Q: What are the starting sequences?

A: The target, an anti-sigma factor antagonist: MPLHIETGEEKTVVTIAGEMTIYTAAELKQALTPLLYRQQELELDLSQVSEMDSAGLQLLLAAKKTALQGGYPLHLVMHSHAVLDALELCQLATFFGDPTLIPHPDHA

The binder, an antibody Fv: VH: EVQLVESGGGLVQPGGSLRLSCAASGFNLGFFGMHWVRQAPGKGLEWVASILPILEVTSYADSVKGRFTISADTSKNTAYLQMNSLRAEDTAVYYCARGDWPFESSPSGPDGFAYWGQGTLVTVSS VL: DIQMTQSPSSLSASVGDRVTITCRASQSIRNYLAWYQQKPGKAPKLLIYSASSLHSGVPSRFSGSRSGTDFTLTISSLQPEDFATYYCQQSYRGNTFGQGTKVEIK

Here is the predicted structure of the unmutated complex.
């Protein structure tokens, strides 16, 4: 599974290609961990993610949490169709467990 | 529609405690950064505390660390600010505001705080 | 700790004037800067996010720009409803507001 890493002056951009699933999550975590410990602004380009499940989503949440605790920004950008579908399913699951409606009301 | 409504402000003596609430509607509070920002009379805006409930991450301004606790109850779609050991300099209007959705950034970069409540006044006076 | 130094602290201007307000960050914050307008007794209103992006519904006379760690809010032709206090805010590490700039009618 390729990670394409471009280190800039003030941020690192990581392009993730292929599956972000239960089958790939451990490998992705190993590859991302050193980048998360750099404590530099990190941008995850998700444009080439072909498939995502709940394990992929949990990996992104864990990465975001690590960045917040380290005090540096981490952004998720350029969502592929697969990523958008996974986020929509997560929002539907949250909706059924919460009386409040839409998690992202303003960017439709 | 997105709405934030603060409540719980009032008059309190120095050393006292107060709990503010920020009731959210139109979105799931658990997925957004929620922030408390205060403004002393005639003064500027000061960030106080933030929480991102889904990640269980909180942060505080140095001026309130150890005295204030931010929390959220996602079942009530409400954020809270527990204020202990209050001082005169804590006198302010307290706003809650909504920050970013963690799974999506706008194409232009980070969003600002687009949604604010109307504020609740806390007065710390003898 | 990131400091935000906003200037001027106040200014007087006439309707139609071009108004410029600046914020300087103590270190790089990239484009993690927002501008807010606040009128007395009201909550702040987002004008500009990501240094230069206009928030939905904000008039096009408002614009933001960045040069390194210096950020500028410009009102190209001041209108009566623009008399207010303006704040910048960084969100690169934590959150810090500038001290504010009060824009008053001359």
């Amino acid at each position: 599974m390729p990670l394409h890493i471009e280190t800039g002056e003030e941020k690192t951009v990581v392009t993730i290609a292929g599956e972000m699933t239960i089958y790939t999550a451990a490998e992705l975590k190993q590859a991302l961990t050193p980048l998360l410990y750099r404590q530099q602004e990190l941008e995850l380009d998700l444009s080439q993610v072909s498939e995502m499940d709940s394990a992929g989503l949990q990996l992104l949440l864990a990465a975001k949490k690590t960045a917040l605790q380290g005090g540096y920004p981490l952004h998720l950008v350029m969502h592929s169709h697969a990523v958008l579908d996974a986020l929509e399913l997560c929002q539907l699951a949250t909706f059924f467990g919460d009386p409040t409606l839409i998690p992202h009301p303003d960017h439709a | 529609e997105v709405q934030l409504v603060e409540s719980g402000g009032g008059l309190v003596q120095p050393g006292g405690s107060l709990r503010l609430s920020c009731a959210a509607s139109g979105f799931n509070l658990g997925f957004f950064g929620m922030h408390w920002v205060r403004q002393a009379p005639g003064k500027g805006l000061e960030w106080v505390a933030s929480i991102l409930p889904i990640l269980e991450v909180t942060s505080y301004a140095d001026s309130v660390k150890g005295r204030f606790t931010i929390s959220a109850d996602t079942s009530k779609n409400t954020a809270y600010l527990q204020m202990n050991s209050l001082r005169a300099e804590d006198t302010a209007v307290y706003y809650c505001a909504r920050g970013d959705w963690p799974f999506e950034s706008s194409p232009s970069g980070p969003d600002g705080f687009a949604y604010w409540g109307q504020g609740t006044l806390v007065t710390v006076s003898s | 700790d990131i400091q935000m130094t906003q200037s001027p602290s106040s200014l007087s201007a006439s309707v139609g004037d071009r108004v410029t307000i600046t914020c300087r960050a103590s270190q790089s914050i990239r484009n993690y800067l927002a501008w807010y307008q606040q009128k007395p007794g009201k909550a702040p209103k987002l004008l500009i996010y990501s240094a230069s992006s206009l928030h939905s519904g904000v008039p096009s006379r408002f614009s933001g720009s960045r040069s390194g760690t210096d950020f500028t809010l410009t009102i190209s032709s001041l209108q009566p409803e623009d008399f207010a206090t303006y704040y910048c805010q960084q969100s690169y590490r934590g959150n810090t507001f500038g001290q504010g700039t009060k824009v008053e009618i001359k």

Q: Where does the antibody sit?

A: VH covers a helical patch that includes target Leu57, Leu60, Leu61, Lys64, Lys65 and Leu87. VL meets a more polar area around target Glu10, Glu41, Pro73 and His75. Numbering is sequential along each chain. All structures and binding effects here are computed, not measured.

Q: What does the first trial, VH R98I+W101Y, do?

A: Predicted binding is reduced. In CDR-H3, Arg98 forms a salt bridge with target Asp106, and Trp101 lies against target Gln91 and His104. Isoleucine removes the charge and tyrosine shrinks the ring, but the variant has no reliable pose to show which matters.

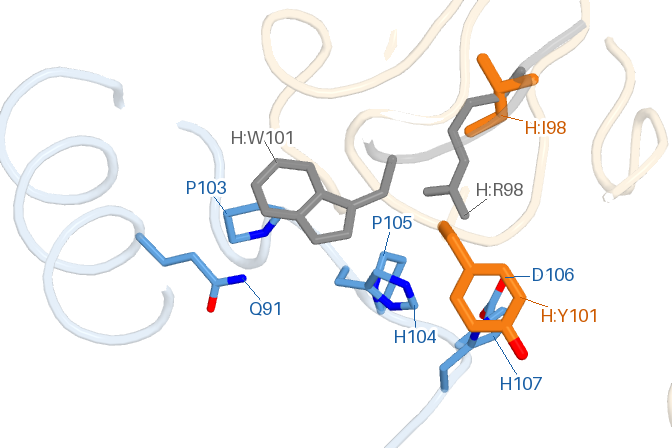
VH R98I+W101Y overlaid on the earlier pose near target Gln91, His104 and Asp106, with old side chains gray, new ones orange and target residues blue. Here and below, any dashes link polar atoms that lie close in one sampled model; the text follows the consensus of the predictions, so the two can differ.

Q: And VH V57L+F103L?

A: The calculation disfavors it. VH Val57 touches target Lys65, while VH Phe103 rests on target Leu57, Leu60, Leu61 and Leu87. Both replacements stay hydrophobic, but their placement is uncertain, so neither can be singled out.

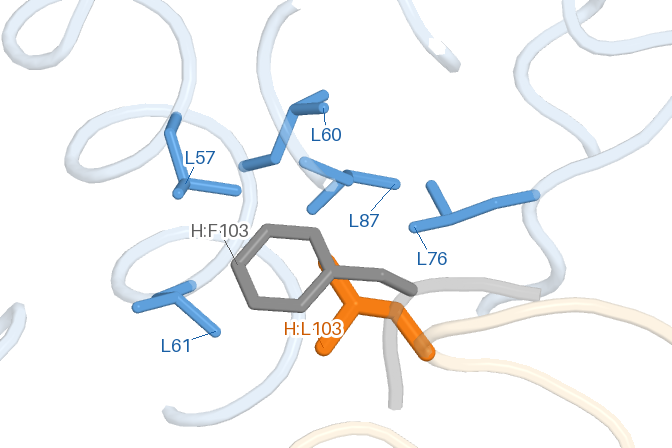
VH F103L with target Leu57, Leu60, Leu61 and Leu87.

Q: What about VL S28T+Y32N?

A: This is computed to be unfavorable, with no dependable pose. In CDR-L1, Ser28 hydrogen-bonds to target Glu10, and Tyr32 to target Glu41 and His75, with its ring against target Pro73. Asparagine may be too short to replace tyrosine.

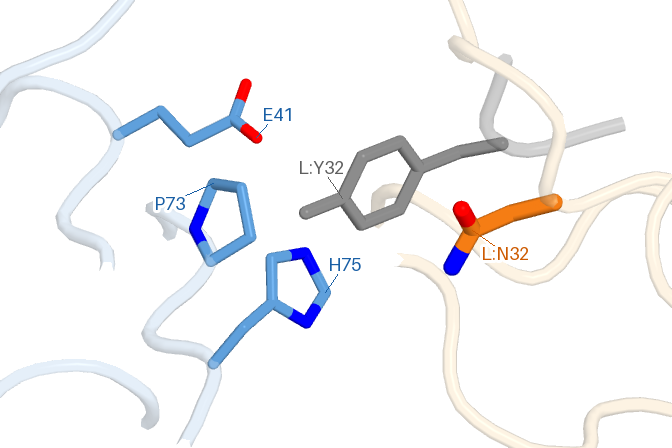
VL Y32N with target Glu41, Pro73 and His75.

Q: How does VH R98H+P102Y+Y115N with VL Y92H fare?

A: Predicted binding is reduced. The mutations replace the salt-bridging VH Arg98 and the VL Tyr92 ring that meets target Glu41 and Pro73. VH Pro102 only grazes the target, and VH Tyr115 has no regular contact. Without a trustworthy pose, the cause stays open.

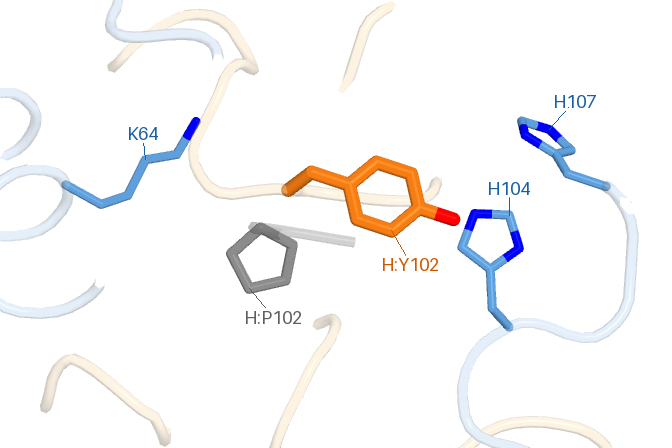
VH P102Y overlaid on the earlier pose near target Lys64, His104 and His107.

Q: What happens with VH P102V and VL R30S?

A: Predicted binding is greatly improved, and this becomes the working design. VH Val102 packs against target Leu61 and makes a backbone hydrogen bond to target Lys64, which proline only brushes. VL Arg30 has a salt bridge to target Glu41 but sits near the positive target Lys11; serine hydrogen-bonds to that glutamate without the charge conflict. VL Arg66 also pairs with target Glu10, and VL Tyr92 reaches target Tyr72. Better packing and less repulsion may both contribute.

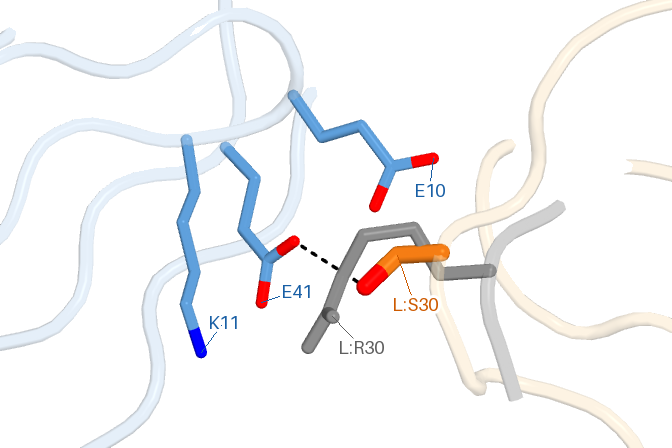
VL R30S with target Glu10, Lys11 and Glu41.

Q: And VH F32N+I54V?

A: Predicted binding is essentially unchanged, so neither mutation is kept. VH position 32 loses a faint contact with target Pro105, and position 54 trades packing on target Thr100 for a light touch on Leu61. VH Ser105 gains contact with target His79, while VH Glu104 loses a hydrogen bond to the target Leu76 backbone. These changes may offset each other.

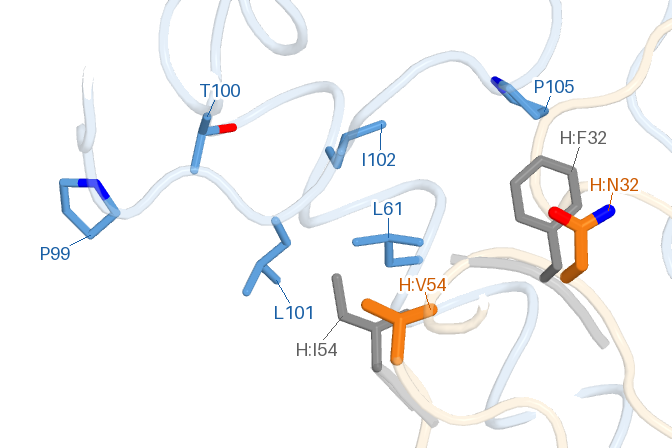
VH F32N+I54V with target Leu61, Thr100 and Pro105.

Q: What comes of VH L52Y+D100F+F103L+P110G?

A: The calculation favors it, and all four mutations join the working design. In CDR-H2, the larger Tyr52 packs against target Leu68, which leucine scarcely reaches. VH position 103 moves from target Leu61, Leu87 and Ile102 to Leu60, Leu61 and Leu76, keeping its backbone hydrogen bond to target His79. VH Phe100 and Gly110 make no steady contact.

The binder shifts, and VH Ser105 hydrogen-bonds to the target Met78 backbone, though VH Val102 loses target Leu61 and VH Glu104 loses target His75. A better hydrophobic fit is plausible, but no mutation earns sole credit. F103L also appears in the disfavored second trial, so its context seems to matter.

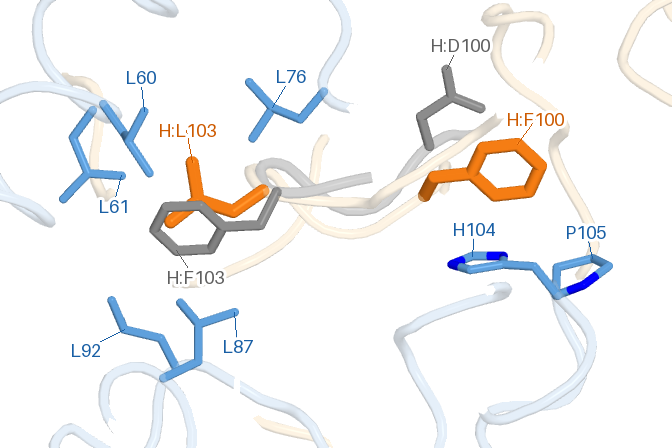
VH D100F+F103L with target Leu60, Leu61, Leu76 and Leu87.

Q: What about VH Y52F with VL Y32L+H55F+S56R?

A: The combination is computed to be unfavorable. VH Phe52 still meets target Leu68, and VL positions 55 and 56 stay off the interface. VL Leu32 packs on target Pro73 and His75 but cannot make tyrosine's hydrogen bonds, a likely cost. VL Arg93 also loses target Gly71.

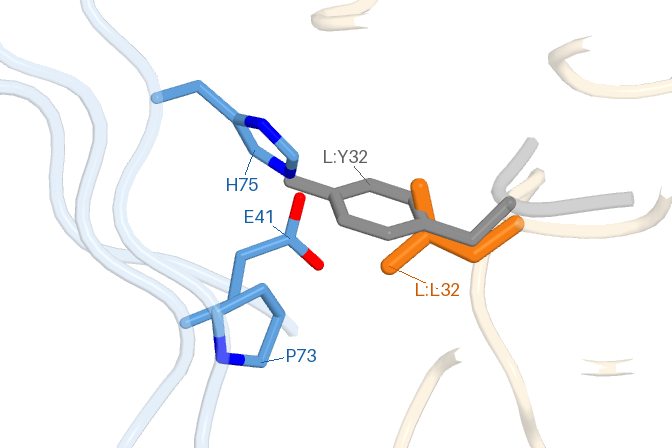
VL Y32L with target Glu41, Pro73 and His75.

Q: And VH L55D+W101R+P107Y+G109N?

A: Predicted binding is sharply reduced, and no convincing pose emerges. VH Leu55 lies against target Leu61, Lys64 and Lys65, and VH Trp101 now rests on target Leu87. Putting charges on these largely nonpolar contacts is probably costly, though the changes at the lightly touching VH Pro107 and Gly109 could contribute.

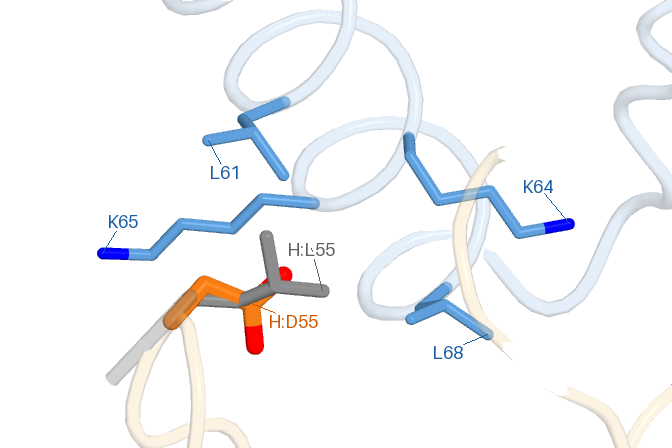
VH L55D with target Leu61, Lys64, Lys65 and Leu68.

Q: What does VH L103I with VL R93V do?

A: It is strongly disfavored by the calculation. VH Ile103 keeps target Leu61 and Leu76 but swaps Leu60 for Leu87, and loses the backbone hydrogen bond to target His79. The pose moves, and VH Ser105 loses its bond to target Met78. Isoleucine branches nearer the backbone than leucine, which may disturb the loop. VL Val93 still touches target Gly71, but losing arginine could also matter.

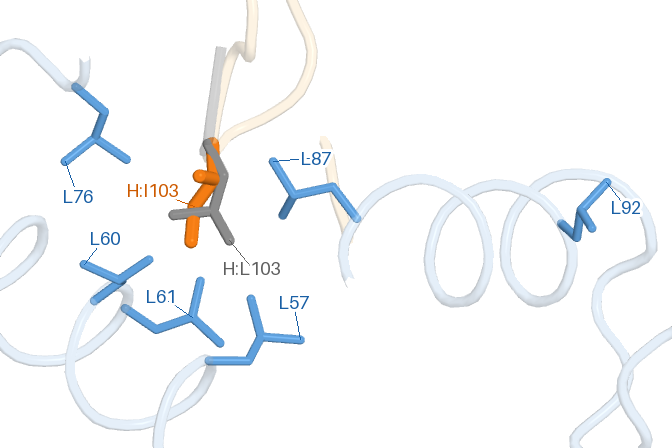
VH L103I with target Leu60, Leu61, Leu76 and Leu87.

Q: How about VH E56D+G109N?

A: Predicted binding is about the same, and the working design stands. Either acid at VH position 56 only skims target Lys65, and VH position 109 loses a marginal contact with target His75. VH Ser105 adds a backbone hydrogen bond to target His79 without evident benefit.

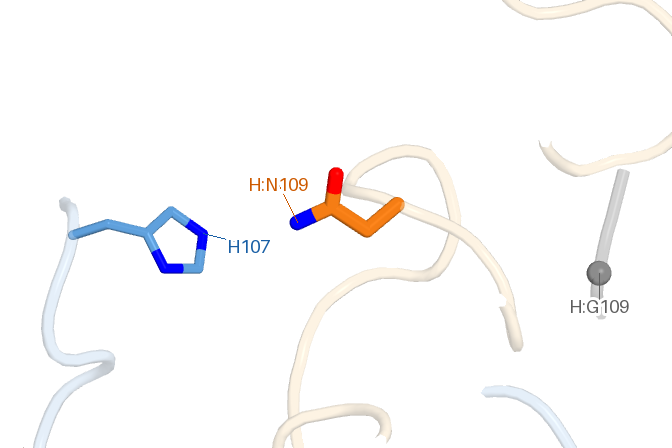
VH G109N near target His107, with the earlier binder overlaid on the new pose.

Q: And VH L55P+S106V?

A: The pair is computed to be very unfavorable. VH Pro55 keeps leucine's packing partners but loses the backbone hydrogen bond to target Lys65, perhaps because its ring constrains the loop. VH Val106 retains serine's backbone pairing with target Leu76. The binder shifts, and VL Ser30 loses its bond to target Glu41.

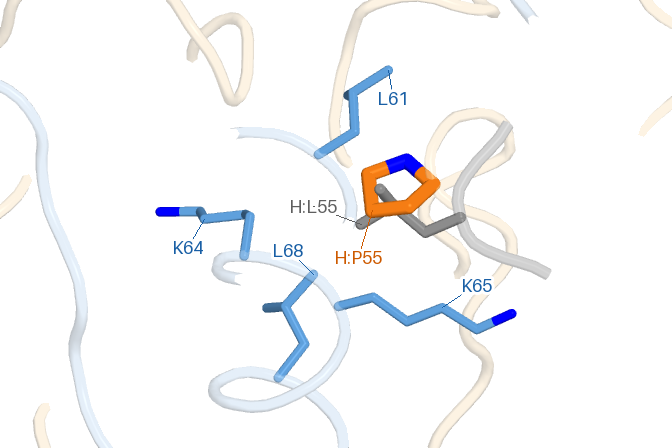
VH L55P with target Leu61, Lys64, Lys65 and Leu68.

Q: What happens with VH S105W+G109H and VL Y32Q+Y92F?

A: Predicted binding is greatly reduced. In a shifted pose, VH Trp105 reaches target Leu84 and Leu87 but gives up serine's bond to the target Met78 backbone. VH His109 has no stable contact. VL Gln32 lacks tyrosine's hydrogen bonds, and VL Phe92 loses target Tyr72. The added hydrophobic surface apparently cannot cover these losses.

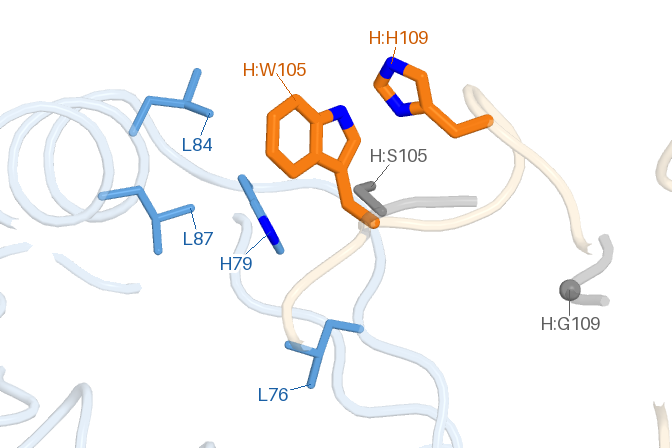
VH S105W+G109H with target Leu76, His79, Leu84 and Leu87, the earlier binder overlaid on the new pose.

Q: What about VL Y32P+Y92N?

A: The calculation disfavors it. VL Pro32 loses target Glu41 and Pro73 and hardly reaches His75, while VL Asn92 keeps target Pro73 but loses Tyr72. The pose shifts, suggesting that the tyrosine rings help seat VL.

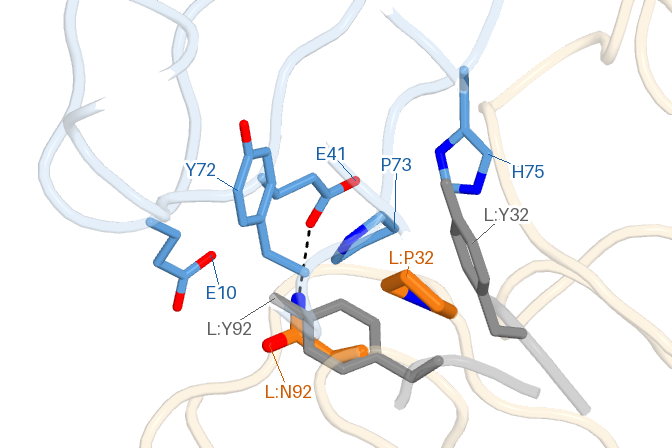
VL Y32P+Y92N with target Glu41, Tyr72, Pro73 and His75.

Q: And VH W101V with VL Y32H?

A: Predicted binding is reduced. The smaller VH Val101 loses target Leu87. VL His32 keeps ring packing and a hydrogen bond to target Glu41, but not the bond to target His75. As the binder moves, VL Ser30 also loses its bond to that glutamate. Either mutation could be responsible.

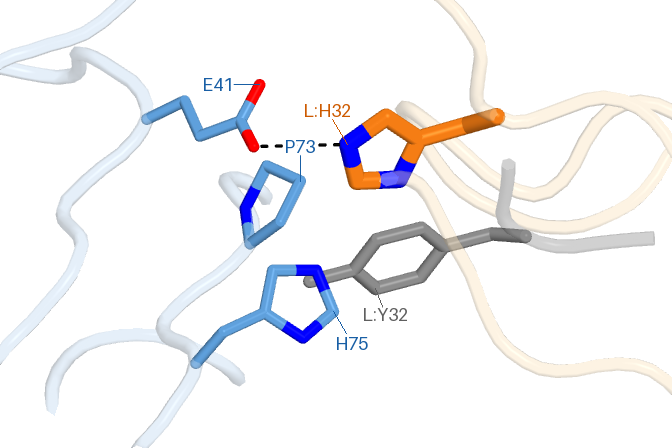
VL Y32H with target Glu41, Pro73 and His75.

Q: How does VH Y52H+R98Y fare?

A: It is computed to be highly unfavorable, with no credible pose. Histidine is smaller and more polar than VH Tyr52 and may suit target Leu68 less well. VH Arg98 no longer contacts the target steadily, so contacts cannot explain any cost there; it may support CDR-H3.

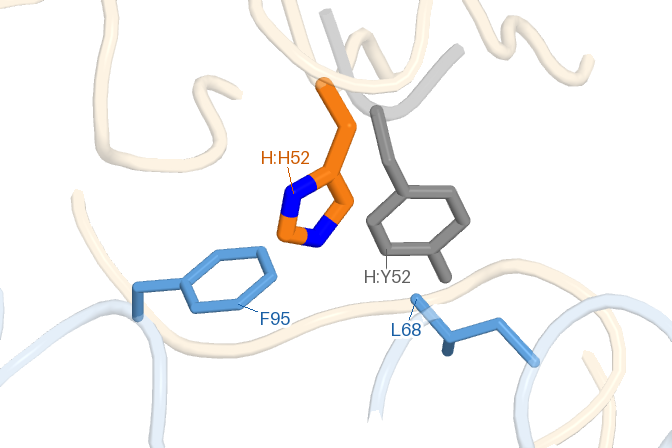
VH Y52H with target Leu68 and Phe95.

Q: Which design is best overall?

A: The one carrying VH L52Y+D100F+P102V+F103L+P110G and VL R30S. Its predicted binding is much improved over the start, with moderate confidence in the modelled interface.

Its sequence: VH: EVQLVESGGGLVQPGGSLRLSCAASGFNLGFFGMHWVRQAPGKGLEWVASIYPILEVTSYADSVKGRFTISADTSKNTAYLQMNSLRAEDTAVYYCARGFWVLESSPSGGDGFAYWGQGTLVTVSS VL: DIQMTQSPSSLSASVGDRVTITCRASQSISNYLAWYQQKPGKAPKLLIYSASSLHSGVPSRFSGSRSGTDFTLTISSLQPEDFATYYCQQSYRGNTFGQGTKVEIK

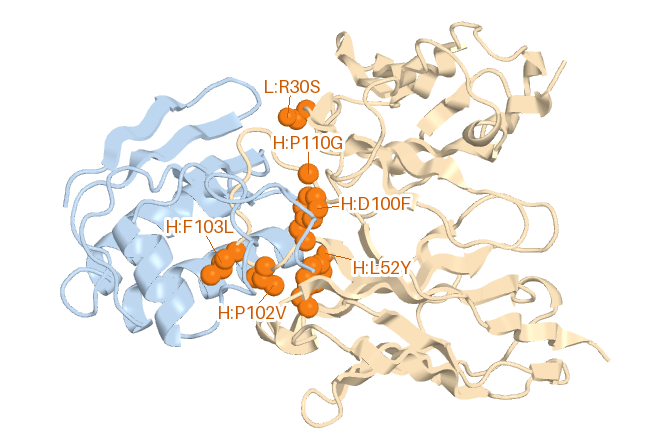
The final complex, with the target pale blue, the binder pale orange and side chains that differ from the start as orange spheres.

Q: What does this target want from a binder?

A: The predictions favor hydrophobic cover for the target's leucines: VH Tyr52 on Leu68, VH Ile54 and Leu55 on Leu61, VH Trp101 on Leu87, and VH Leu103 on Leu60, Leu61 and Leu76. They also favor a CDR-H3 that hydrogen-bonds along target Leu76 to His79, with a small polar residue at VH position 105. On the polar side, they favor VL Ser30 and Tyr32 bonding to target Glu41, and VL Tyr92 against target Tyr72 and Pro73.

The calculation disfavors designs that replace VL Tyr32, VH Trp101 or VH Arg98, put aspartate or proline at VH position 55, or place isoleucine at VH position 103. Positive charge beside target Lys11 also looks best avoided. Every trial combines mutations, so these preferences are inferences.